Biochemist: The target is PNO1, a eukaryotic RNA-binding protein. Its sequence is: MESDTPAEASAAMDCDGNTDTFETVTSKRSHKRTRGAAEEDTVPAKRPQLPALSGDLLTGGSVEMRRVPVPAHRYTPLKENWMKIFTPIVEHLQLQVRFNLKTRNVEIKTCRETSDIAALTRAADFVKAFVLGFQVEDALALIRLDELFLETFDVTDVKPLKGDHLSRAIGRIAGKGGKTKFTIENVTKTRIVLADTKVHILGSFQNIKMARTAICNLILGSPPSKVYGNIRAVASRAAERF

The starting design is a 70-residue minibinder: QKKDISKEEFKKALEEITNILFIISEEHKEIWQTKKLLKKIKKLAKELIKKGGGDHEEFKKQLKKIIKEQ

Predicted complex (target, then binder):
């Protein structure tokens, strides 16, 4: 469902023959330093998803941009950690970033030093993981490593729970003092954030599958000791195959 | 590593810079934070520590100047 717009990226290629005309972009404004953001707004969102293009980036030799919304309760953590977030985006990924306080979005864009449009997606995913509640140190792995992913699912998609039953299922995932979640994270080598009815998992593809299965079994009523045994057995078998 | 000894002063300087960047973003919303800005901020933070960190107004003035030059 989220993967539906690759077609739009192709449009930019069609304009290659007219690149000179572009500059349509000719309106690229000679303002040189005036307000780059305005130009971004004219080509925002068209992005997707496809090739390494996050969609917008469509604009070829032009600037591409992503916006990551920040809920109010994450504003203070974002502020307190801003240096840790800003630094890898500009140094490692060679992007440009800012926080737009009026719209409460972290805005990230490419620049001429940016060598790969996929960097924009990595930066956006890193910021998104932080905004979802992951520690900045854990979210940084999304920038450093290619094999890490972020997966989200809703507890109610596993079992249509309501009210107190839903609250109890979420409580079972966390466990007393967070112990169940911590154990699953350690055995599966993942990080897990619980927010409302959503479960966010950060890790490799195989490790996310193990953690998701464990969490689904907890939602369905399995006791934690049984869930731990199952995921330890699966993790042990996976290590033996390599 | 050797920064471990002055770690708390450097941390305080970076926190002040971070707070100012957030506040200034609302007033100067067209300014992007770049690798070049990061280098200037780190240099400024080291100067703040060297001067004992007590010159907040000069530091704030220099930071605003750096940001406006973007």
């Amino acid at each position: 469902m989220e993967s539906d717009t690759p077609a739009e990226a192709s449009a930019a290629m069609d304009c290659d023959g007219n690149t000179d005309t572009f500059e349509t972009v000719t309106s690229k404004r000679s303002h040189k330093r005036t307000r780059g953001a305005a130009e971004e707004d004219t080509v925002p969102a068209k992005r997707p998803q496809l090739p390494a293009l996050s969609g917008d980036l469509l604009t070829g030799g032009s600037v591409e941009m992503r916006r990551v919304p920040v809920p109010a309760h994450r504003y203070t953590p974002l502020k307190e950690n801003w240096m840790k977030i800003f630094t890898p985006i500009v140094e490692h990924l060679q992007l440009q970033v800012r926080f737009n306080l009026k719209t409460r979005n972290v805005e990230i864009k490419t620049c001429r030093e940016t060598s790969d449009i996929a960097a924009l997606t990595r930066a956006a995913d890193f910021v998104k993981a932080f905004v979802l509640g992951f520690q900045v140190e854990d979210a940084l792995a999304l920038i450093r490593l290619d094999e890490l992913f972020l997966e989200t699912f809703d507890v109610t998609d596993v079992k249509p729970l309501k009210g107190d039953h839903l609250s109890r299922a979420i409580g079972r995932i966390a466990g007393k003092g967070g112990k169940t979640k911590f154990t699953i994270e350690n055995v599966t080598k993942t990080r897990i954030v619980l927010a409302d009815t959503k479960v966010h998992i950060l890790g490799s593809f195989q490790n996310i599958k193990m953690a998701r299965t464990a969490i689904c079994n907890l939602i369905l009523g399995s006791p934690p000791s049984k869930v731990y045994g199952n995921i330890r057995a699966v993790a042990s078998r996976a290590a033996e195959r390599f | 590593q050797k920064k471990d000894i002055s770690k708390e002063e450097f941390k305080k300087a970076l926190e002040e810079i971070t707070n100012i960047l957030f506040i200034i973003s609302e007033e100067h919303k067209e300014i992007w934070q770049t690798k070049k800005l990061l280098k200037k901020i780190k240099k400024l933070a080291k100067e703040l520590i060297k001067k004992g960190g007590g010159d907040h107004e000069e530091f704030k003035k220099q930071l605003k100047k750096i940001i406006k030059e973007q």

Where does it sit?

Structural biologist: Between PNO1's helices, which present W82, M83, F86 and E91, and its strands, chiefly Q96 to F99. The binder meets them with its first two helices and the connecting loop. All structures here are computed, and each swap's effect is deduced from a prediction model's interface score rather than measured.

Biochemist: What happens with T34W+L38Y in the binder?

Structural biologist: The modelled interface deteriorates sharply. Loop residue T34 lies against target Q96, and L38, on helix 2, against target F86, T87, V90 and E91. Larger rings may crowd these spots, but the candidate cannot be placed reliably, so the cause is uncertain.

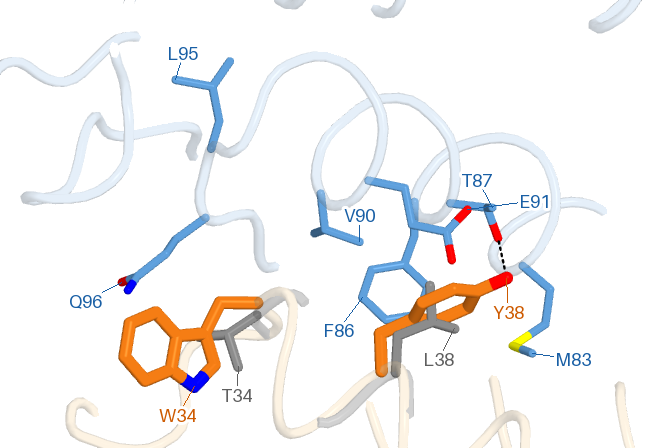
L38Y+T34W near target F86, E91 and Q96, with old side chains gray, new ones orange and target residues blue. In every panel, a dashed line is a polar contact in that particular model; the text counts only contacts that most of the models share.

Biochemist: And E30D+K35R?

Structural biologist: The score hardly moves. In the loop, D30 gains a backbone hydrogen bond to target R98, while R35 on helix 2 only grazes target V90 and E91, where lysine rested. Binder N19 and S25 also lose contacts, so gains and losses may cancel.

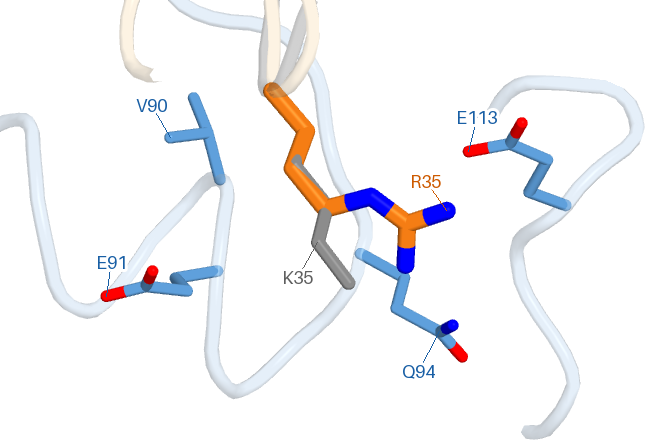
K35R beside target V90, E91 and Q94.

Biochemist: How does L21I+W32Y fare?

Structural biologist: It is a poorer predicted binder. On helix 1, I21 still meets target W82. In the loop, tyrosine keeps target Q96, V97, R98 and K109 but loses tryptophan's reach to M65, E107 and I108. The smaller ring is the likelier cause, though the swaps come together.

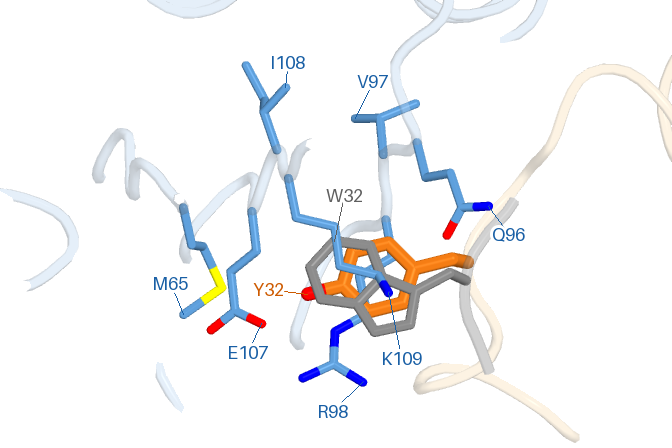
W32Y among target M65, R98, E107 and K109.

Biochemist: What about T18I+W32E?

Structural biologist: It is far inferior by the score, with no dependable placement. Glutamate puts a small, charged group where a broad ring covered the target's strands, plausibly removing an anchor. Changing T18, which lies on helix 1 against target K79 and W82, may contribute.

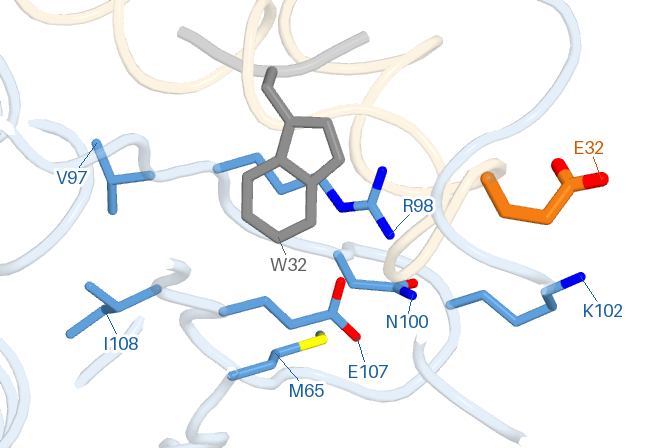
W32E laid onto the earlier design's pose, near target M65, R98 and E107.

Biochemist: And E30F+K42L?

Structural biologist: The modelled interface holds level. F30 spreads over target R98, N100, L101 and K102, but leucine cannot keep K42's salt bridge from helix 2 to target E91. Hydrogen bonds from binder S25 and K29 also disappear, perhaps offsetting the new packing.

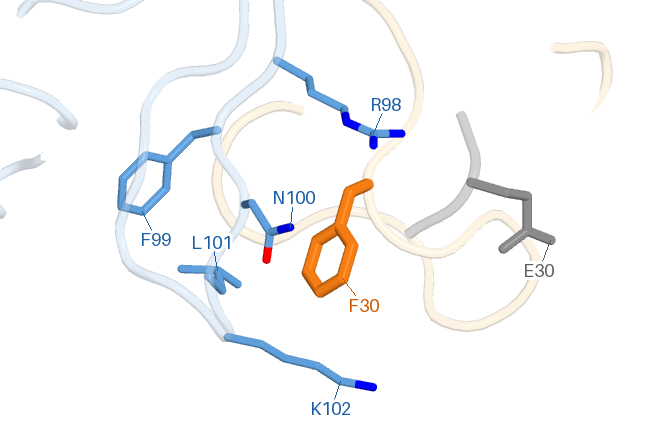
E30F near target R98, L101 and K102, with the old binder laid onto the new pose.

Biochemist: What does I31L+W32G do?

Structural biologist: It gives a much poorer predicted binder, whose position is unresolved. Loop residue I31 only brushed target R98, so suspicion falls on glycine, which removes the tryptophan ring and probably loosens the loop.

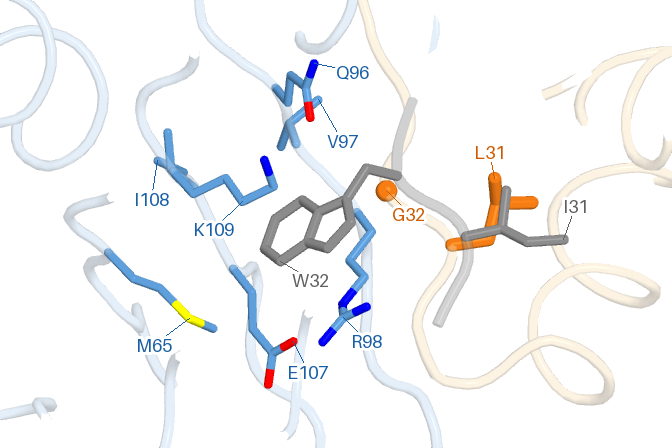
W32G+I31L laid onto the earlier design's pose, by target M65, R98 and K109.

Biochemist: How about Q33W+I41F?

Structural biologist: Essentially a tie. In the loop, W33 loses glutamine's hydrogen bond to target W82 but retains the packing against W82, F86 and V97 and the backbone pairing with V97. On helix 2, I41 skimmed target M83, and F41 finds no lasting contact. Extra bulk seems to buy little.

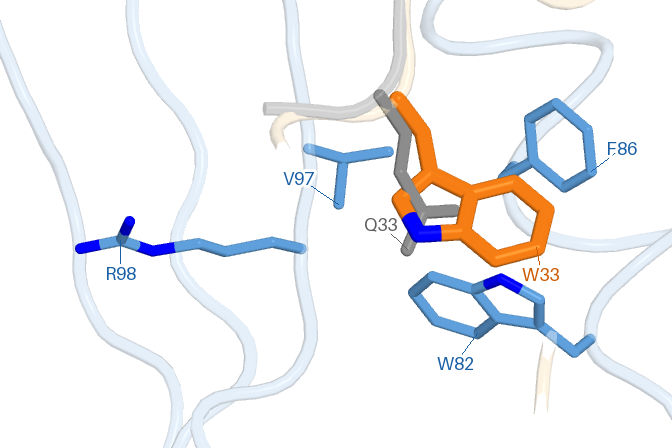
Q33W beside target W82, F86 and V97.

Biochemist: And S25N+L38K?

Structural biologist: The score is about the same. K38 hydrogen-bonds to target T87 and forms a salt bridge with E91, but binder K42 loses its own, suggesting one lysine merely replaces another. On helix 1, N25 touches target F99 without serine's hydrogen bond to its backbone.

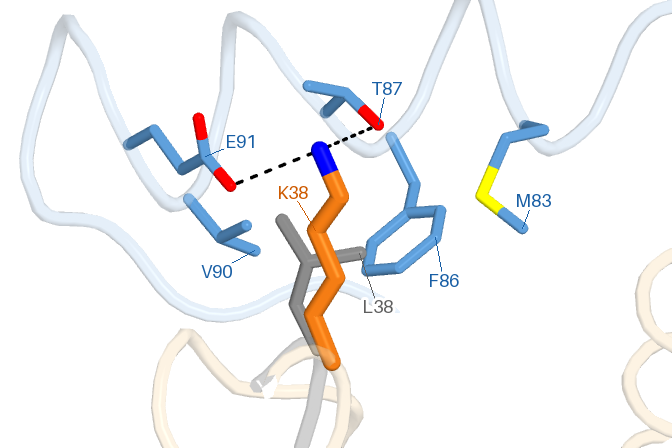
L38K near target F86, T87 and E91.

Biochemist: What comes of F22W+Q33I?

Structural biologist: The modelled interface improves, and this becomes the working design. On helix 1, W22 keeps phenylalanine's contacts with target L78, K79, W82 and F99, though not Y75. I33 preserves the backbone pairing with target V97 and offers W82 and F86 a wholly nonpolar neighbor, which may suit them. Binder E30 gains a salt bridge to target R98, while binder K29 loses both its hydrogen bond to R98 and its proximity to the like-charged target K102. Neither swap can be credited alone.

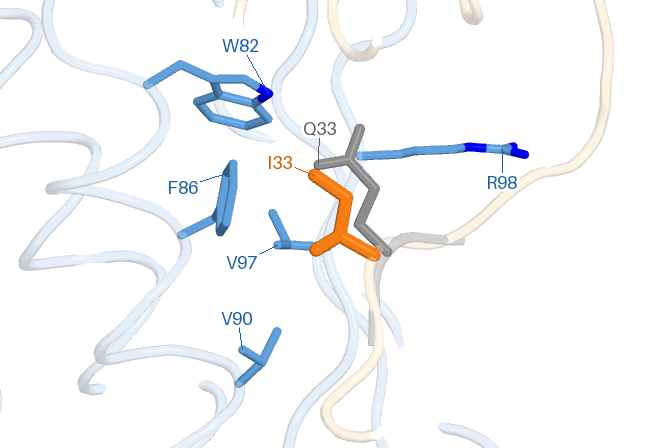
Q33I among target W82, F86 and V97.

Biochemist: From there, what about T18V+S25R?

Structural biologist: No appreciable change, so the working design stays. Valine shifts position 18 from target W82 to M83 and F86. Where serine now only grazes target L101, R25 lies against F99 and L101 and hydrogen-bonds to F99's backbone. The contacts don't explain the lack of gain.

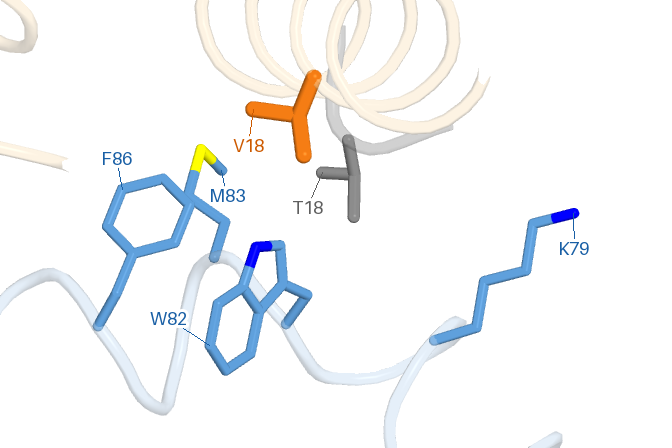
T18V near target W82, M83 and F86.

Biochemist: And H28F+K65E?

Structural biologist: The candidate is comparable by the score. Loop residue 28 loses its contact with target K102, which appears dispensable. Position 65, on helix 3, has no persistent target contact with either charge.

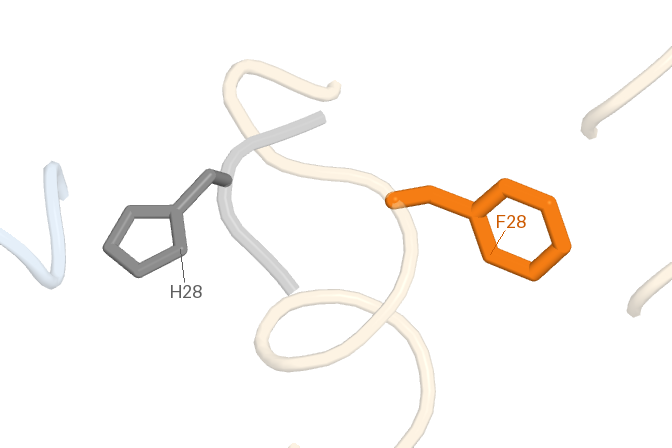
H28F, with the old binder laid onto the new pose and no target residue close enough to draw.

Biochemist: How does S25I+L38W fare?

Structural biologist: It is a better predicted binder, and both swaps are kept. W38 gives up leucine's contacts with target T87 and V90, keeps F86, adds M83 and hydrogen-bonds to E91. A nonpolar ring bearing an NH donor plausibly suits this mixed surface. I25 touches target W82, F99 and L101 only lightly, but may contribute.

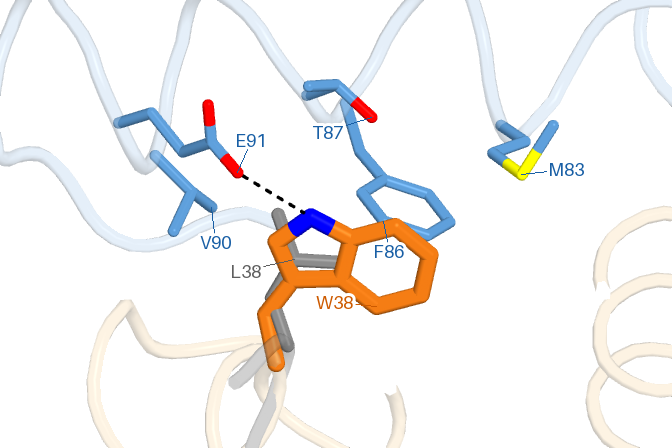
L38W beside target M83, F86 and E91.

Biochemist: What about L21F+W38Y?

Structural biologist: The modelled interface deteriorates. F21 settles against target W82 and F86, where leucine just brushed F86. Y38 gains target T87 and V90, but loses M83 and hydrogen-bonds to T87 instead of E91. Tryptophan's partners may matter more, or F21 may fit awkwardly.

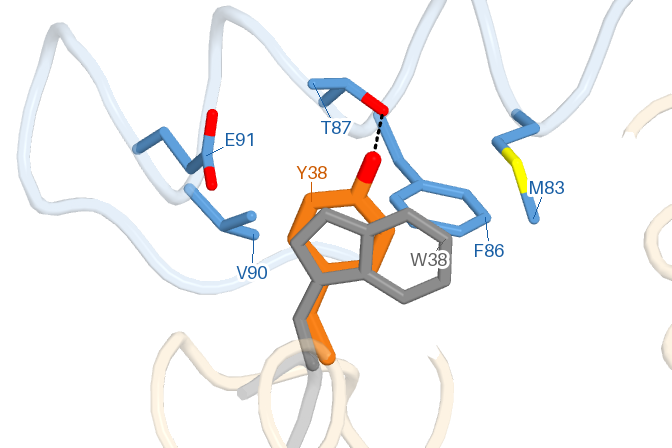
W38Y near target M83, T87 and E91.

Biochemist: And L21R+I33S?

Structural biologist: By the score, it is far inferior. S33 keeps the backbone pairing with target V97 and even adds a hydrogen bond there, yet loses W82 and V90. R21 brings charge near target W82 and F86 with little contact. Both swaps probably make a hydrophobic region too polar.

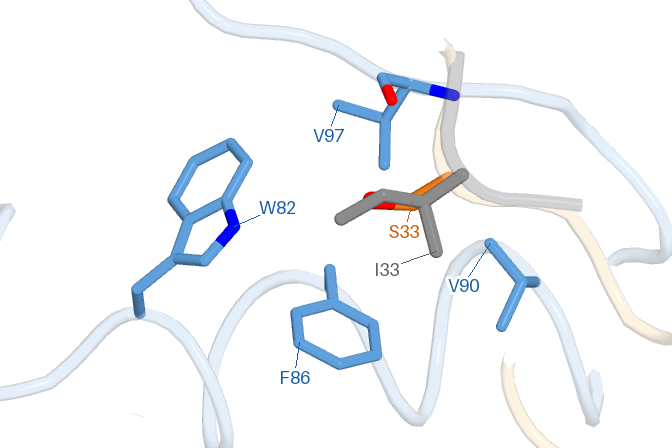
I33S among target W82, F86, V90 and V97.

Biochemist: What happens with F10Y+T18V?

Structural biologist: This candidate is superior by the score and becomes the working design. V18 lies against target M83 and F86, where threonine met W82 and M83, a reasonable home for a nonpolar group. Position 10, on helix 1, makes no sustained target contact either way. Since T18V brought no gain alongside S25R, the benefit may depend on its new neighbors or on an indirect effect of Y10.

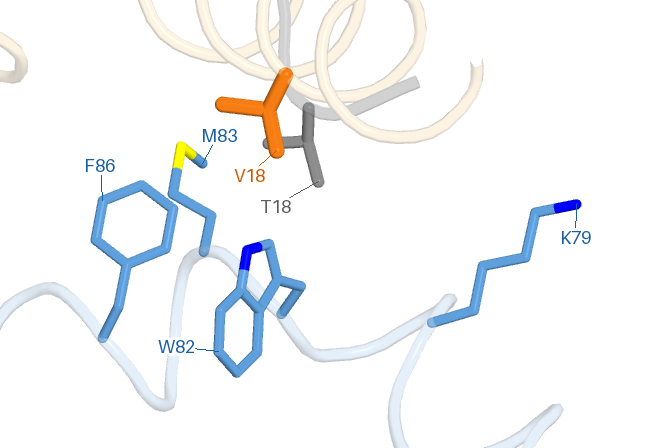
T18V beside target W82, M83 and F86.

Biochemist: Which design comes out best overall?

Structural biologist: The one carrying F10Y+T18V+F22W+S25I+Q33I+L38W, a far better predicted binder than the start, with a confidently modelled interface: QKKDISKEEYKKALEEIVNILWIIIEEHKEIWITKKLWKKIKKLAKELIKKGGGDHEEFKKQLKKIIKEQ

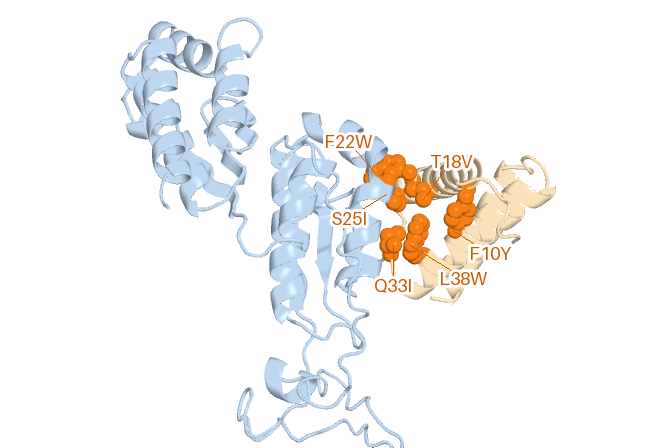
The final complex, with the target pale blue, the binder pale orange and side chains that differ from the start as orange spheres.

Biochemist: So what does PNO1 want from a binder?

Structural biologist: The predictions favor a loop with tryptophan at 32, spanning the target's strands, and a nonpolar residue such as isoleucine at 33, against target F86 and V90 with its backbone paired to V97. On helix 1, they favor a large aromatic at 22, among target L78, W82 and F99, and a small nonpolar group at 18, by M83 and F86. On helix 2, tryptophan at 38 links target M83 and F86 with E91. Salt bridges complete the interface, from binder E26, E30 and K42 to target K79, R98 and E91 respectively.

Because the swaps come in pairs, these individual preferences are inferences. Still, the predictions argue against shrinking W32, making 21 and 33 polar together, or placing bulky rings at both 34 and 38, and an added hydrogen bond seems a poor trade for packing against the target's hydrophobic center.